# An antibody Fv against a bacterial GIY-YIG nuclease family protein

Target, a bacterial GIY-YIG nuclease family protein: MSWYIYIIRCKDNRLYTGITKDLERRVKEHNSGYGCRFTKYRTPVQLVHSEEVISRPEALKRELEIKSLRRVKKLELIG

Starting Fv, numbered sequentially along each chain: VH: EVQLVQSGAEVKKPGASVKVSCKASGYTFTNYKMSWVRQAPGQRLEWMGYIFLLSGNAKYNEKFTGRVTITRDTSASTAYMELSSLRSEDTAVYYCARGPELNPYNYDDYLEYWGQGTLVTVSS VL: DIQMTQSPSSLSASVGDRVTITCRASQDISSYLNWYQQKPGKAPKLLLYYASKLQSGVPSRFSGSGSGTDYTLTISSLQPEDFATYFCQQDYSTSDTFGGGTKVEIK

In silico complex, binder last:
Amino acid sequence: MSWYIYIIRCKDNRLYTGITKDLERRVKEHNSGYGCRFTKYRTPVQLVHSEEVISRPEALKRELEIKSLRRVKKLELIG
Amino acid sequence: EVQLVQSGAEVKKPGASVKVSCKASGYTFTNYKMSWVRQAPGQRLEWMGYIFLLSGNAKYNEKFTGRVTITRDTSASTAYMELSSLRSEDTAVYYCARGPELNPYNYDDYLEYWGQGTLVTVSS
Amino acid sequence: DIQMTQSPSSLSASVGDRVTITCRASQDISSYLNWYQQKPGKAPKLLLYYASKLQSGVPSRFSGSGSGTDYTLTISSLQPEDFATYFCQQDYSTSDTFGGGTKVEIK
Repeated sequence: MSWYIYIIRCKDNRLYTGITKDLERRVKEHNSGYGCRFTKYRTPVQLVHSEEVISRPEALKRELEIKSLRRVKKLELIG
Repeated sequence: EVQLVQSGAEVKKPGASVKVSCKASGYTFTNYKMSWVRQAPGQRLEWMGYIFLLSGNAKYNEKFTGRVTITRDTSASTAYMELSSLRSEDTAVYYCARGPELNPYNYDDYLEYWGQGTLVTVSS
Repeated sequence: DIQMTQSPSSLSASVGDRVTITCRASQDISSYLNWYQQKPGKAPKLLLYYASKLQSGVPSRFSGSGSGTDYTLTISSLQPEDFATYFCQQDYSTSDTFGGGTKVEIK
């Protein structure tokens, strides 16, 4: 079962990084207001980046790396 | 005590490849990213790329257009930079350098610790 | 790429002098500017980061200022060990770029 690291762009252009087992379900949760506090009042969100890994520990490692990038560098990763 | 120890000087012919190693000690290797920077004689420093040591994901300066590969061996606490299709203008001192610990609350990205440098000379 | 223009390229000074070196970025880098000292045959040594923050173990005679595109390194009273080349570096974007350097020589 794969895990994903993802970046979503919020309505106000802020970026949020997270992990999930199911990208489609998670984006829907964010857009319905059930994603997290950060995104609750910043919907709609758009998936702008994803990476697939084989396990949750690998996803957490990559999440830390991406979260350590300032916005400009995250935007370069998104392309 | 943080140390970055690089492999020794190399002399190469045009068209060859070189692989420089950088062995780290004194800290948790995978909590950082490692950058590679070169300096041709009398020239400014030039960023080549970096690697996130935990995941192995790397980012490269497009100037080198597929000639640079940055890797690591976590069991050996060692990072590597390989430069292929060498040209005379690739003659330089090559440095590995480490910045601050990865942190989602602090985006500082300065280069705090540097290896001693590896001279690579490319001549016919 | 963000171009970093450093001036002067060299200067001559005496022990005790105040030395000022400037670095200009081709775009706003939001104070993500670092300063390094390099002596012949040695790796660079970090002096300042985020424009003005002093690295641990660096003497307080080194200071930095600036914002936006224009940044300054100041050495308030030059010491014999300060004769070296100084480089700025932006780390704002992933493609780090360095200034051309300022060689500080004994007068």

None of these binders has been made or tested; all structures and binding effects are computed predictions.

## The heavy-chain loops and VL Tyr92

Round 1 makes the replacements VH S55K/VH L102S/VL Y92W. VH Ser55 hydrogen-bonds to target Glu65, VH Leu102 rests against target Ser68, and VL Tyr92 lies against target Val72 with a backbone hydrogen bond to target Arg70. Predicted binding is severely impaired. No reliable pose emerges, so the loss cannot be traced to any one replacement, and the starting design remains the parent sequence.

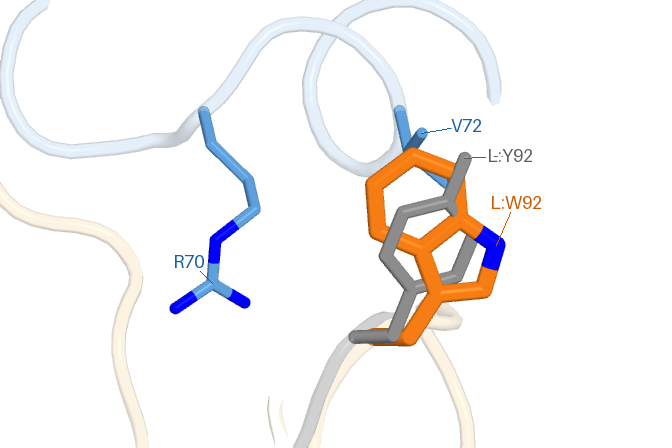
VL Y92W near target Arg70 and Val72, overlaid on the parent pose, with the old side chain gray, the new one orange and target residues blue. Dashes in these pictures mark polar contacts in a single prediction; the discussion ignores those that don't recur across predictions.

Round 2, VH S55P/VL Y92V, revisits the serine at target Glu65 and the tyrosine at target Arg70 and Val72. The change is predicted to hurt binding badly, again leaving the pose uncertain. Proline has neither a hydroxyl nor a backbone NH, and valine is much shorter than tyrosine, so either could be responsible.

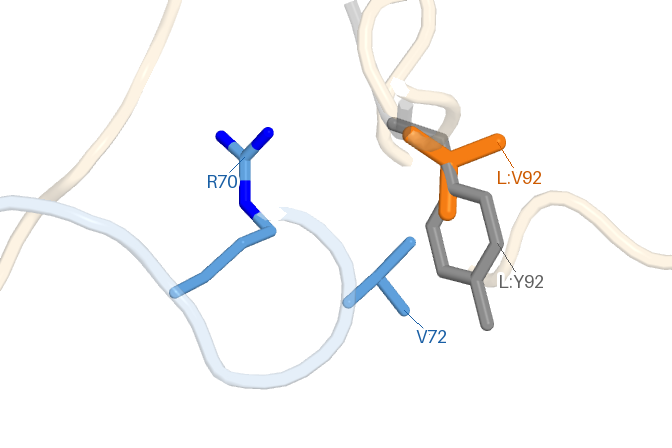
VL Y92V near target Arg70 and Val72, overlaid on the parent pose.

Round 3 tries VH N103G/VH Y107W/VL Y32S. VH Asn103 only grazes target Ser68, VH Tyr107 spans target Ser68, Leu69 and Arg70 with a backbone hydrogen bond to the arginine, and VL Tyr32 also leans on that arginine. For this binder, the combination is expected to hinder binding greatly. The Fv finds no convincing placement, perhaps because both rings beside the arginine change together.

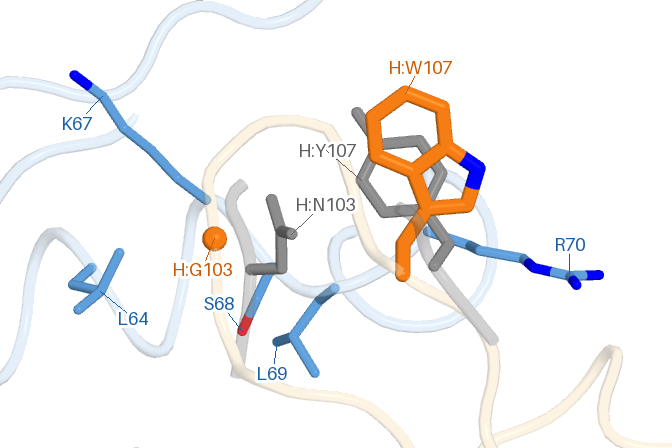
VH Y107W/VH N103G with target Leu64, Lys67, Ser68, Leu69 and Arg70.

## CDR-L3 and CDR-H2

Round 4 is VH L102I/VL D91G/VL S93G. VH Leu102 contacts target Ser68. VL Asp91 forms a salt bridge with target Arg70 and backbone hydrogen bonds to target Arg70 and Lys73, while VL Ser93 brushes target Val72, Lys73 and Glu76. When this variant is modeled, the complex is destabilized.

VH Ile102 now meets target Leu64 and Glu65, and VL Gly91 keeps only the backbone bond to target Arg70. VL Tyr92 slides from target Val72 to Arg70, and VL Thr94 loses its backbone bond to target Glu76. The glycines may loosen CDR-L3 more than a new salt bridge from VH Lys59 to target Glu76 can offset.

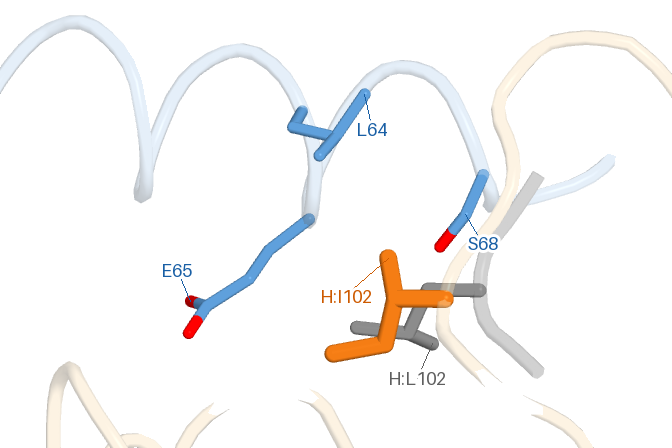
VH L102I with target Leu64, Glu65 and Ser68.

Round 5 tests VL Y92T alone, replacing the tyrosine that touches target Val72 and bonds to target Arg70. The variant is predicted to perform far worse than the parent sequence. Threonine makes only glancing contact with target Arg70, Val72 and Lys73, and the backbone bond is gone. The ring probably both covers the valine and holds the loop in position for that bond.

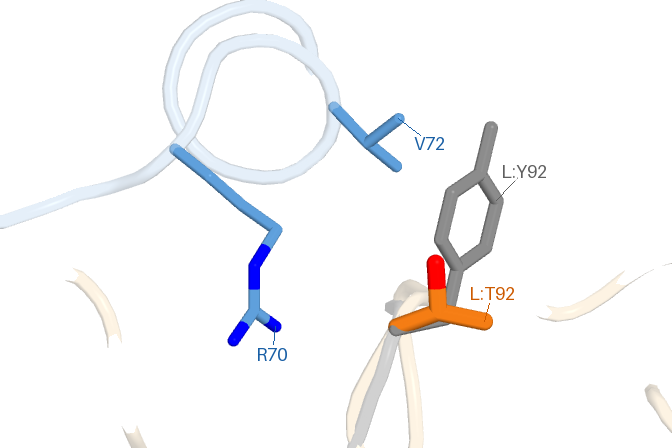
VL Y92T with target Arg70 and Val72.

Round 6 tests VH S55R alone, at the serine that hydrogen-bonds to target Glu65. Modeled binding is sharply impaired. The arginine forms a salt bridge with target Glu58 and lies along target Lys61, Arg62 and Glu65, but the hydrogen bonds are lost. A long cation near basic residues seems a poor substitute for a small, well-placed hydroxyl, even with its added contacts.

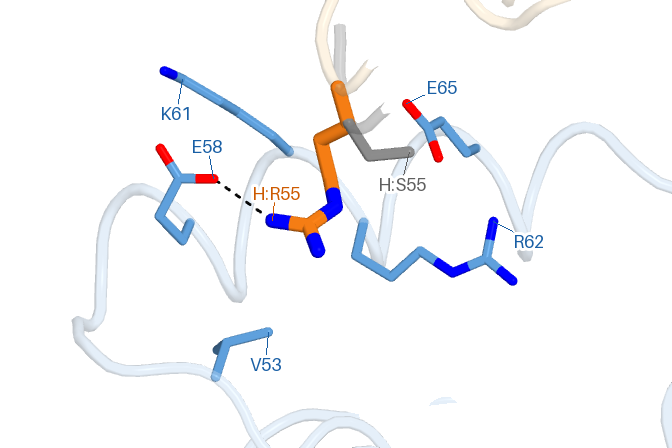
VH S55R with target Val53, Glu58, Lys61, Arg62 and Glu65.

Round 7 introduces VL D91V/VL S93M, replacing the aspartate paired with target Arg70 and the serine that skims target Val72, Lys73 and Glu76. The change is predicted to help binding, and this variant becomes the parent sequence. VL Val91 gives up the salt bridge but keeps the backbone bonds to target Arg70 and Lys73, while VL Met93 touches the target only lightly. The salt bridge is evidently dispensable, possibly because it does not repay the cost of stripping water from the aspartate, though either replacement could supply the gain.

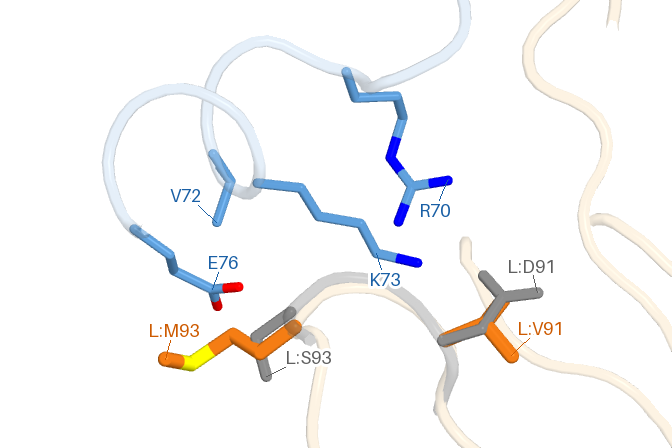
VL D91V/VL S93M with target Arg70, Val72, Lys73 and Glu76.

Round 8 applies VH F52L/VL M93S. VH Phe52 sits against target Glu65, and VL Met93 is at the fringe of the contact. For this binder, the pair strongly hinders predicted binding. The pose shifts: VH Leu52 touches target Glu65 and Ser68, and VL Ser93 makes a backbone bond to target Arg70, but VH Ser55 loses its hydrogen bonds to target Glu65. Since the starting design accommodates serine at VL 93, loss of the phenyl ring is the likelier cause.

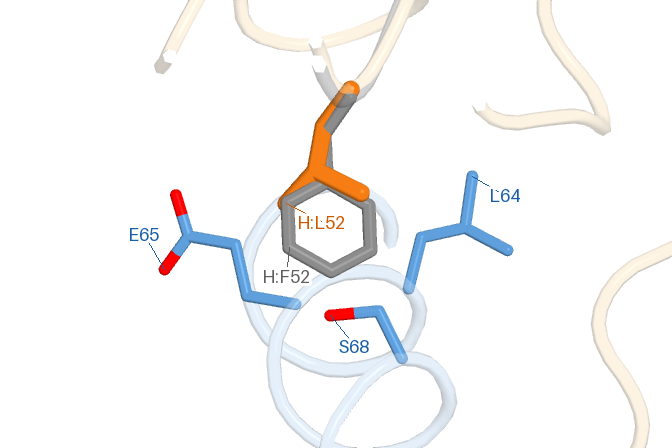
VH F52L with target Leu64, Glu65 and Ser68, the parent binder overlaid on the new pose.

Round 9 makes VH N57G/VL V91D. VH Asn57 contacts target Arg62, and VL Val91 bonds through the backbone to target Arg70 and Lys73. In the model, the complex is destabilized. The salt bridge to target Arg70 returns, while VH Gly57 has no lasting contact. Losing the contact with target Arg62, restoring the charge, or both could account for the decline.

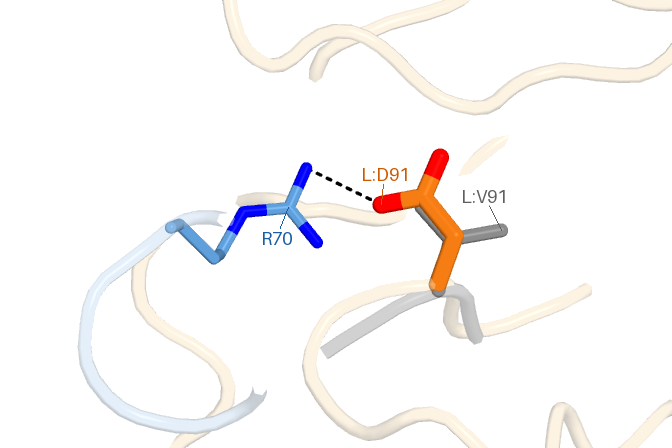
VL V91D with target Arg70.

Round 10 changes that same valine alone, with VL V91N. The variant is expected to perform on par with the parent sequence, which is kept. Asparagine preserves the backbone bonds to target Arg70 and Lys73, and VL Met93 settles against target Glu76. Since polar and nonpolar side chains both serve, the backbone probably does the main work here.

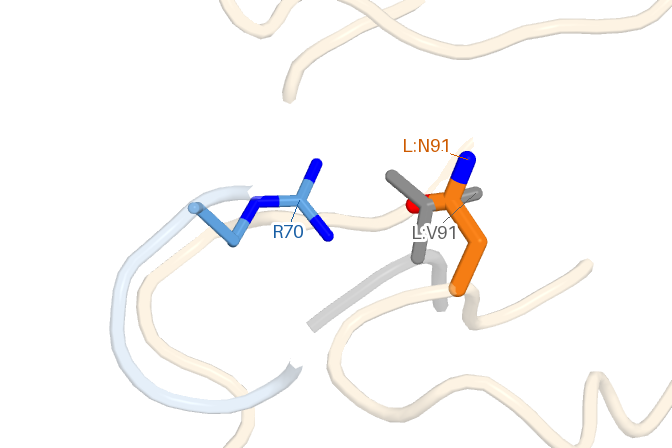
VL V91N with target Arg70.

## CDR-H3 and its neighbors

Round 11 is VH Y107L, at the tyrosine lying across target Ser68, Leu69 and Arg70. Predicted binding is preserved, and the parent sequence stays. Leucine still reaches target Ser68 and Arg70, though not Leu69, which suggests that nonpolar bulk suffices without an aromatic ring.

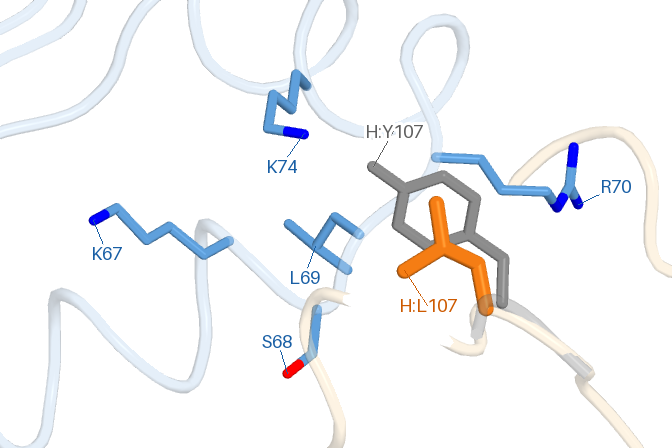
VH Y107L with target Lys67, Ser68, Leu69, Arg70 and Lys74.

Round 12 combines VH P104A/VL Y92R/VL M93Q. VH Pro104 nestles against target Leu64 and Lys67, VL Tyr92 engages target Arg70 and Val72, and VL Met93 is peripheral. The change hurts computed binding severely. Alanine hardly reaches the proline's partners, and glutamine stays peripheral. VL Arg92 keeps the backbone bond but loses target Val72 and brings positive charge to a basic patch. This fits round 5, although the loss of proline may also contribute.

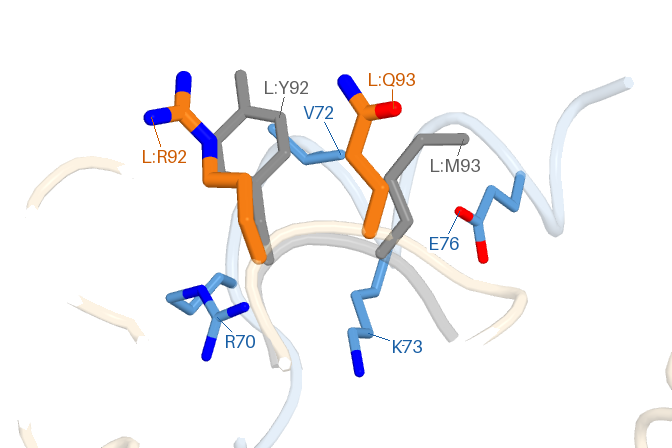
VL Y92R/VL M93Q with target Arg70, Val72, Lys73 and Glu76.

Round 13 tries VH L102F, at the leucine beside target Ser68. For this binder, the replacement is predicted to be binding-neutral, and it is not carried forward. Phenylalanine extends to target Leu64 and Glu65 as well, while VH Phe52 and Leu54 gain contacts with target Leu69 and Glu65, respectively. There appears to be room for a ring, but the contacts do not explain why it brings no benefit.

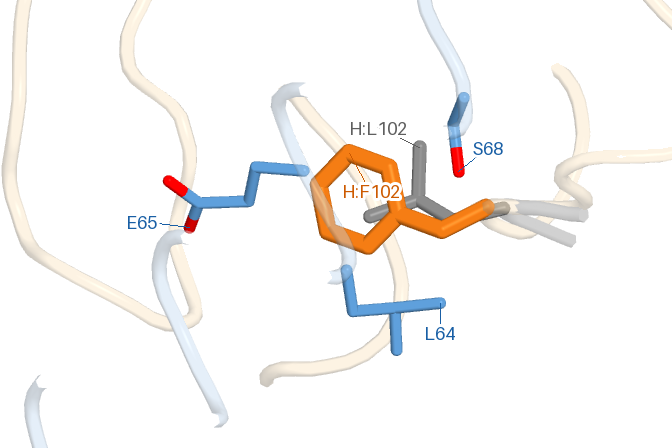
VH L102F with target Leu64, Glu65 and Ser68.

Round 14 makes VH S55A/VH N57D/VH P104T, whose original residues meet target Glu65, Arg62, and Leu64 with Lys67, respectively. When it is modeled, the complex is greatly destabilized. No dependable pose remains. Removing the serine hydroxyl is a plausible cause, in keeping with round 6, but the other replacements cannot be excluded.

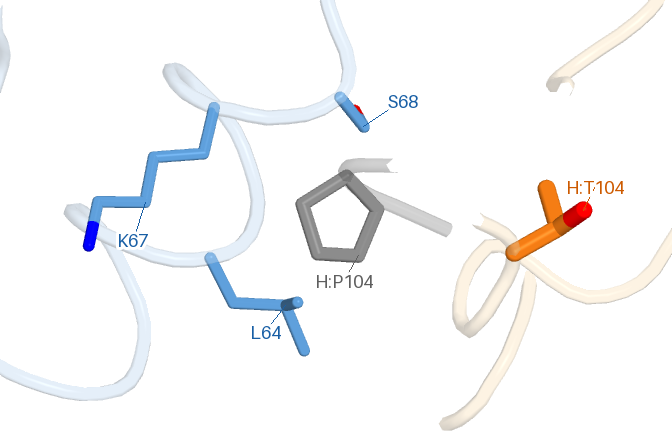
VH P104T near target Leu64, Lys67 and Ser68, overlaid on the parent pose.

Round 15 brings in VH N57V/VH E101M/VH D109E. VH Asn57 touches target Arg62, VH Glu101 has no consistent partner, and VH Asp109 forms a salt bridge with target Lys73. The variant is predicted to outperform the parent sequence and takes its place.

Valine keeps the contact with target Arg62, and methionine still has no steady partner. VH Glu109 pairs with both target Arg70 and Lys73, and VH Lys33 no longer sits close to the like-charged target Lys73. The glutamate's longer reach is an attractive explanation, but its contribution is not isolated.

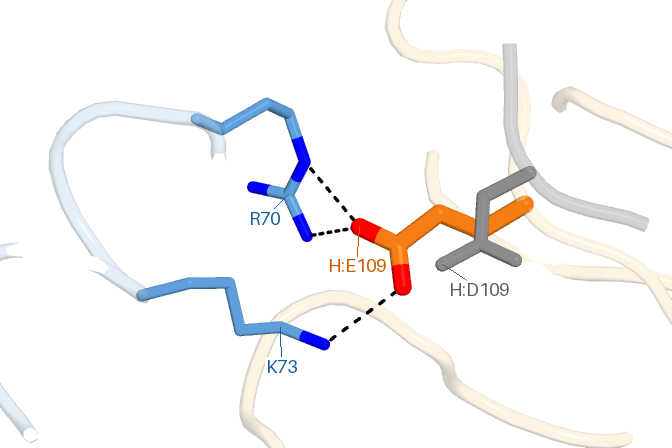
VH D109E with target Arg70 and Lys73.

Round 16 tests VH E112D, at a residue with no stable target contact. Predicted binding is improved, making this the new parent sequence. Aspartate has no steady contact either, but CDR-H3 rearranges. VH Met101 gains target Glu65 and VH Leu102 moves from target Ser68 to Leu64, while VH Asn103 loses a backbone bond to target Ser68 and VH Pro104 leaves target Leu64. The effect is presumably indirect, arising from how the base of the loop positions the rest.

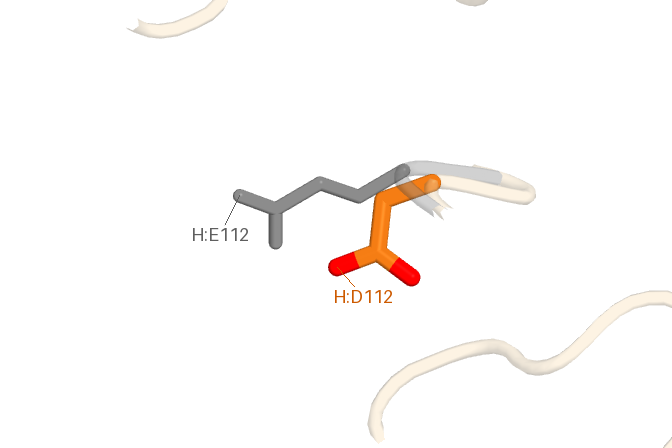
VH E112D, with no target residue near enough to draw.

## CDR-H2 and CDR-L1

Round 17 is VH F52D/VH L54Q/VL Y32D. VH Phe52 and Leu54 rest on target Glu65 and Lys61, and VL Tyr32 both lies against and hydrogen-bonds to target Arg70. The change is expected to hurt binding greatly. The pose cannot be established, but likely liabilities include the loss of nonpolar surface and an acid placed near target Glu65.

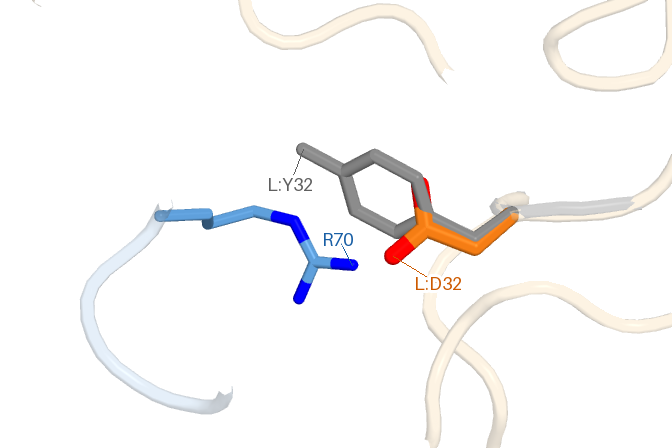
VL Y32D near target Arg70, overlaid on the parent pose.

Round 18 makes VH F52Y/VH L54F/VH S55T, at the residues facing target Lys61 and Glu65. For this binder, the set severely hinders modeled binding, and no trustworthy pose results. Each replacement is chemically modest but adds bulk, so together they may crowd a closely fitted loop.

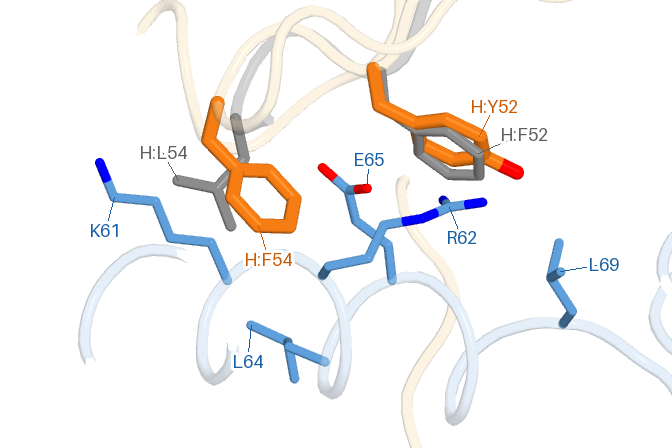
VH F52Y/VH L54F near target Lys61, Arg62, Leu64, Glu65 and Leu69, overlaid on the parent pose.

## What the target asks of a binder

The best design comes from round 16 and carries VH N57V/E101M/D109E/E112D and VL D91V/S93M. Its interface is confidently modeled, and it is predicted to bind far better than the starting Fv.

Final sequence: VH: EVQLVQSGAEVKKPGASVKVSCKASGYTFTNYKMSWVRQAPGQRLEWMGYIFLLSGVAKYNEKFTGRVTITRDTSASTAYMELSSLRSEDTAVYYCARGPMLNPYNYDEYLDYWGQGTLVTVSS VL: DIQMTQSPSSLSASVGDRVTITCRASQDISSYLNWYQQKPGKAPKLLLYYASKLQSGVPSRFSGSGSGTDYTLTISSLQPEDFATYFCQQVYMTSDTFGGGTKVEIK

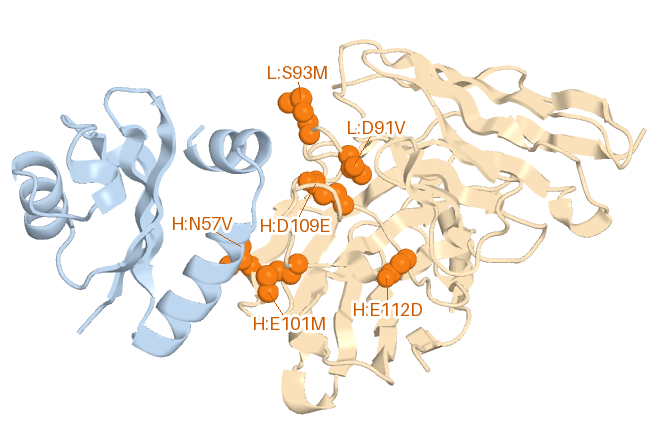
The final complex, with the target pale blue, the binder pale orange and side chains that differ from the start as orange spheres.

Along the target helix from Lys61 to Glu65, the predictions favor nonpolar side chains around a small hydrogen-bonding one. VH Ser55 bonds to target Glu65, while VH Phe52, Leu54 and Val57 cover target Glu65, Lys61 and Arg62. VH Met101 and Leu102 meet target Leu64, apparently helped by aspartate at VH 112.

Around target Arg70 and Lys73, they favor glutamate at VH 109, tyrosine at VL 32 and an uncharged valine or asparagine at VL 91 that preserves the backbone bonds. VL Tyr92 covers target Val72, and VL Thr94 hydrogen-bonds to target Glu76. There is some latitude in CDR-H3, where leucine at VH 107 and phenylalanine at VH 102 are each tolerated in an earlier parent sequence.

The predictions most clearly disfavor a long cation at VH 55 and a small side chain at VL 92. Combined replacements also argue against losing the ring at VH 52, crowding CDR-H2 or adding glycines to CDR-L3. Extra contacts, even salt bridges, are not expected to help when they cost the hydrogen bonds that seat the loops.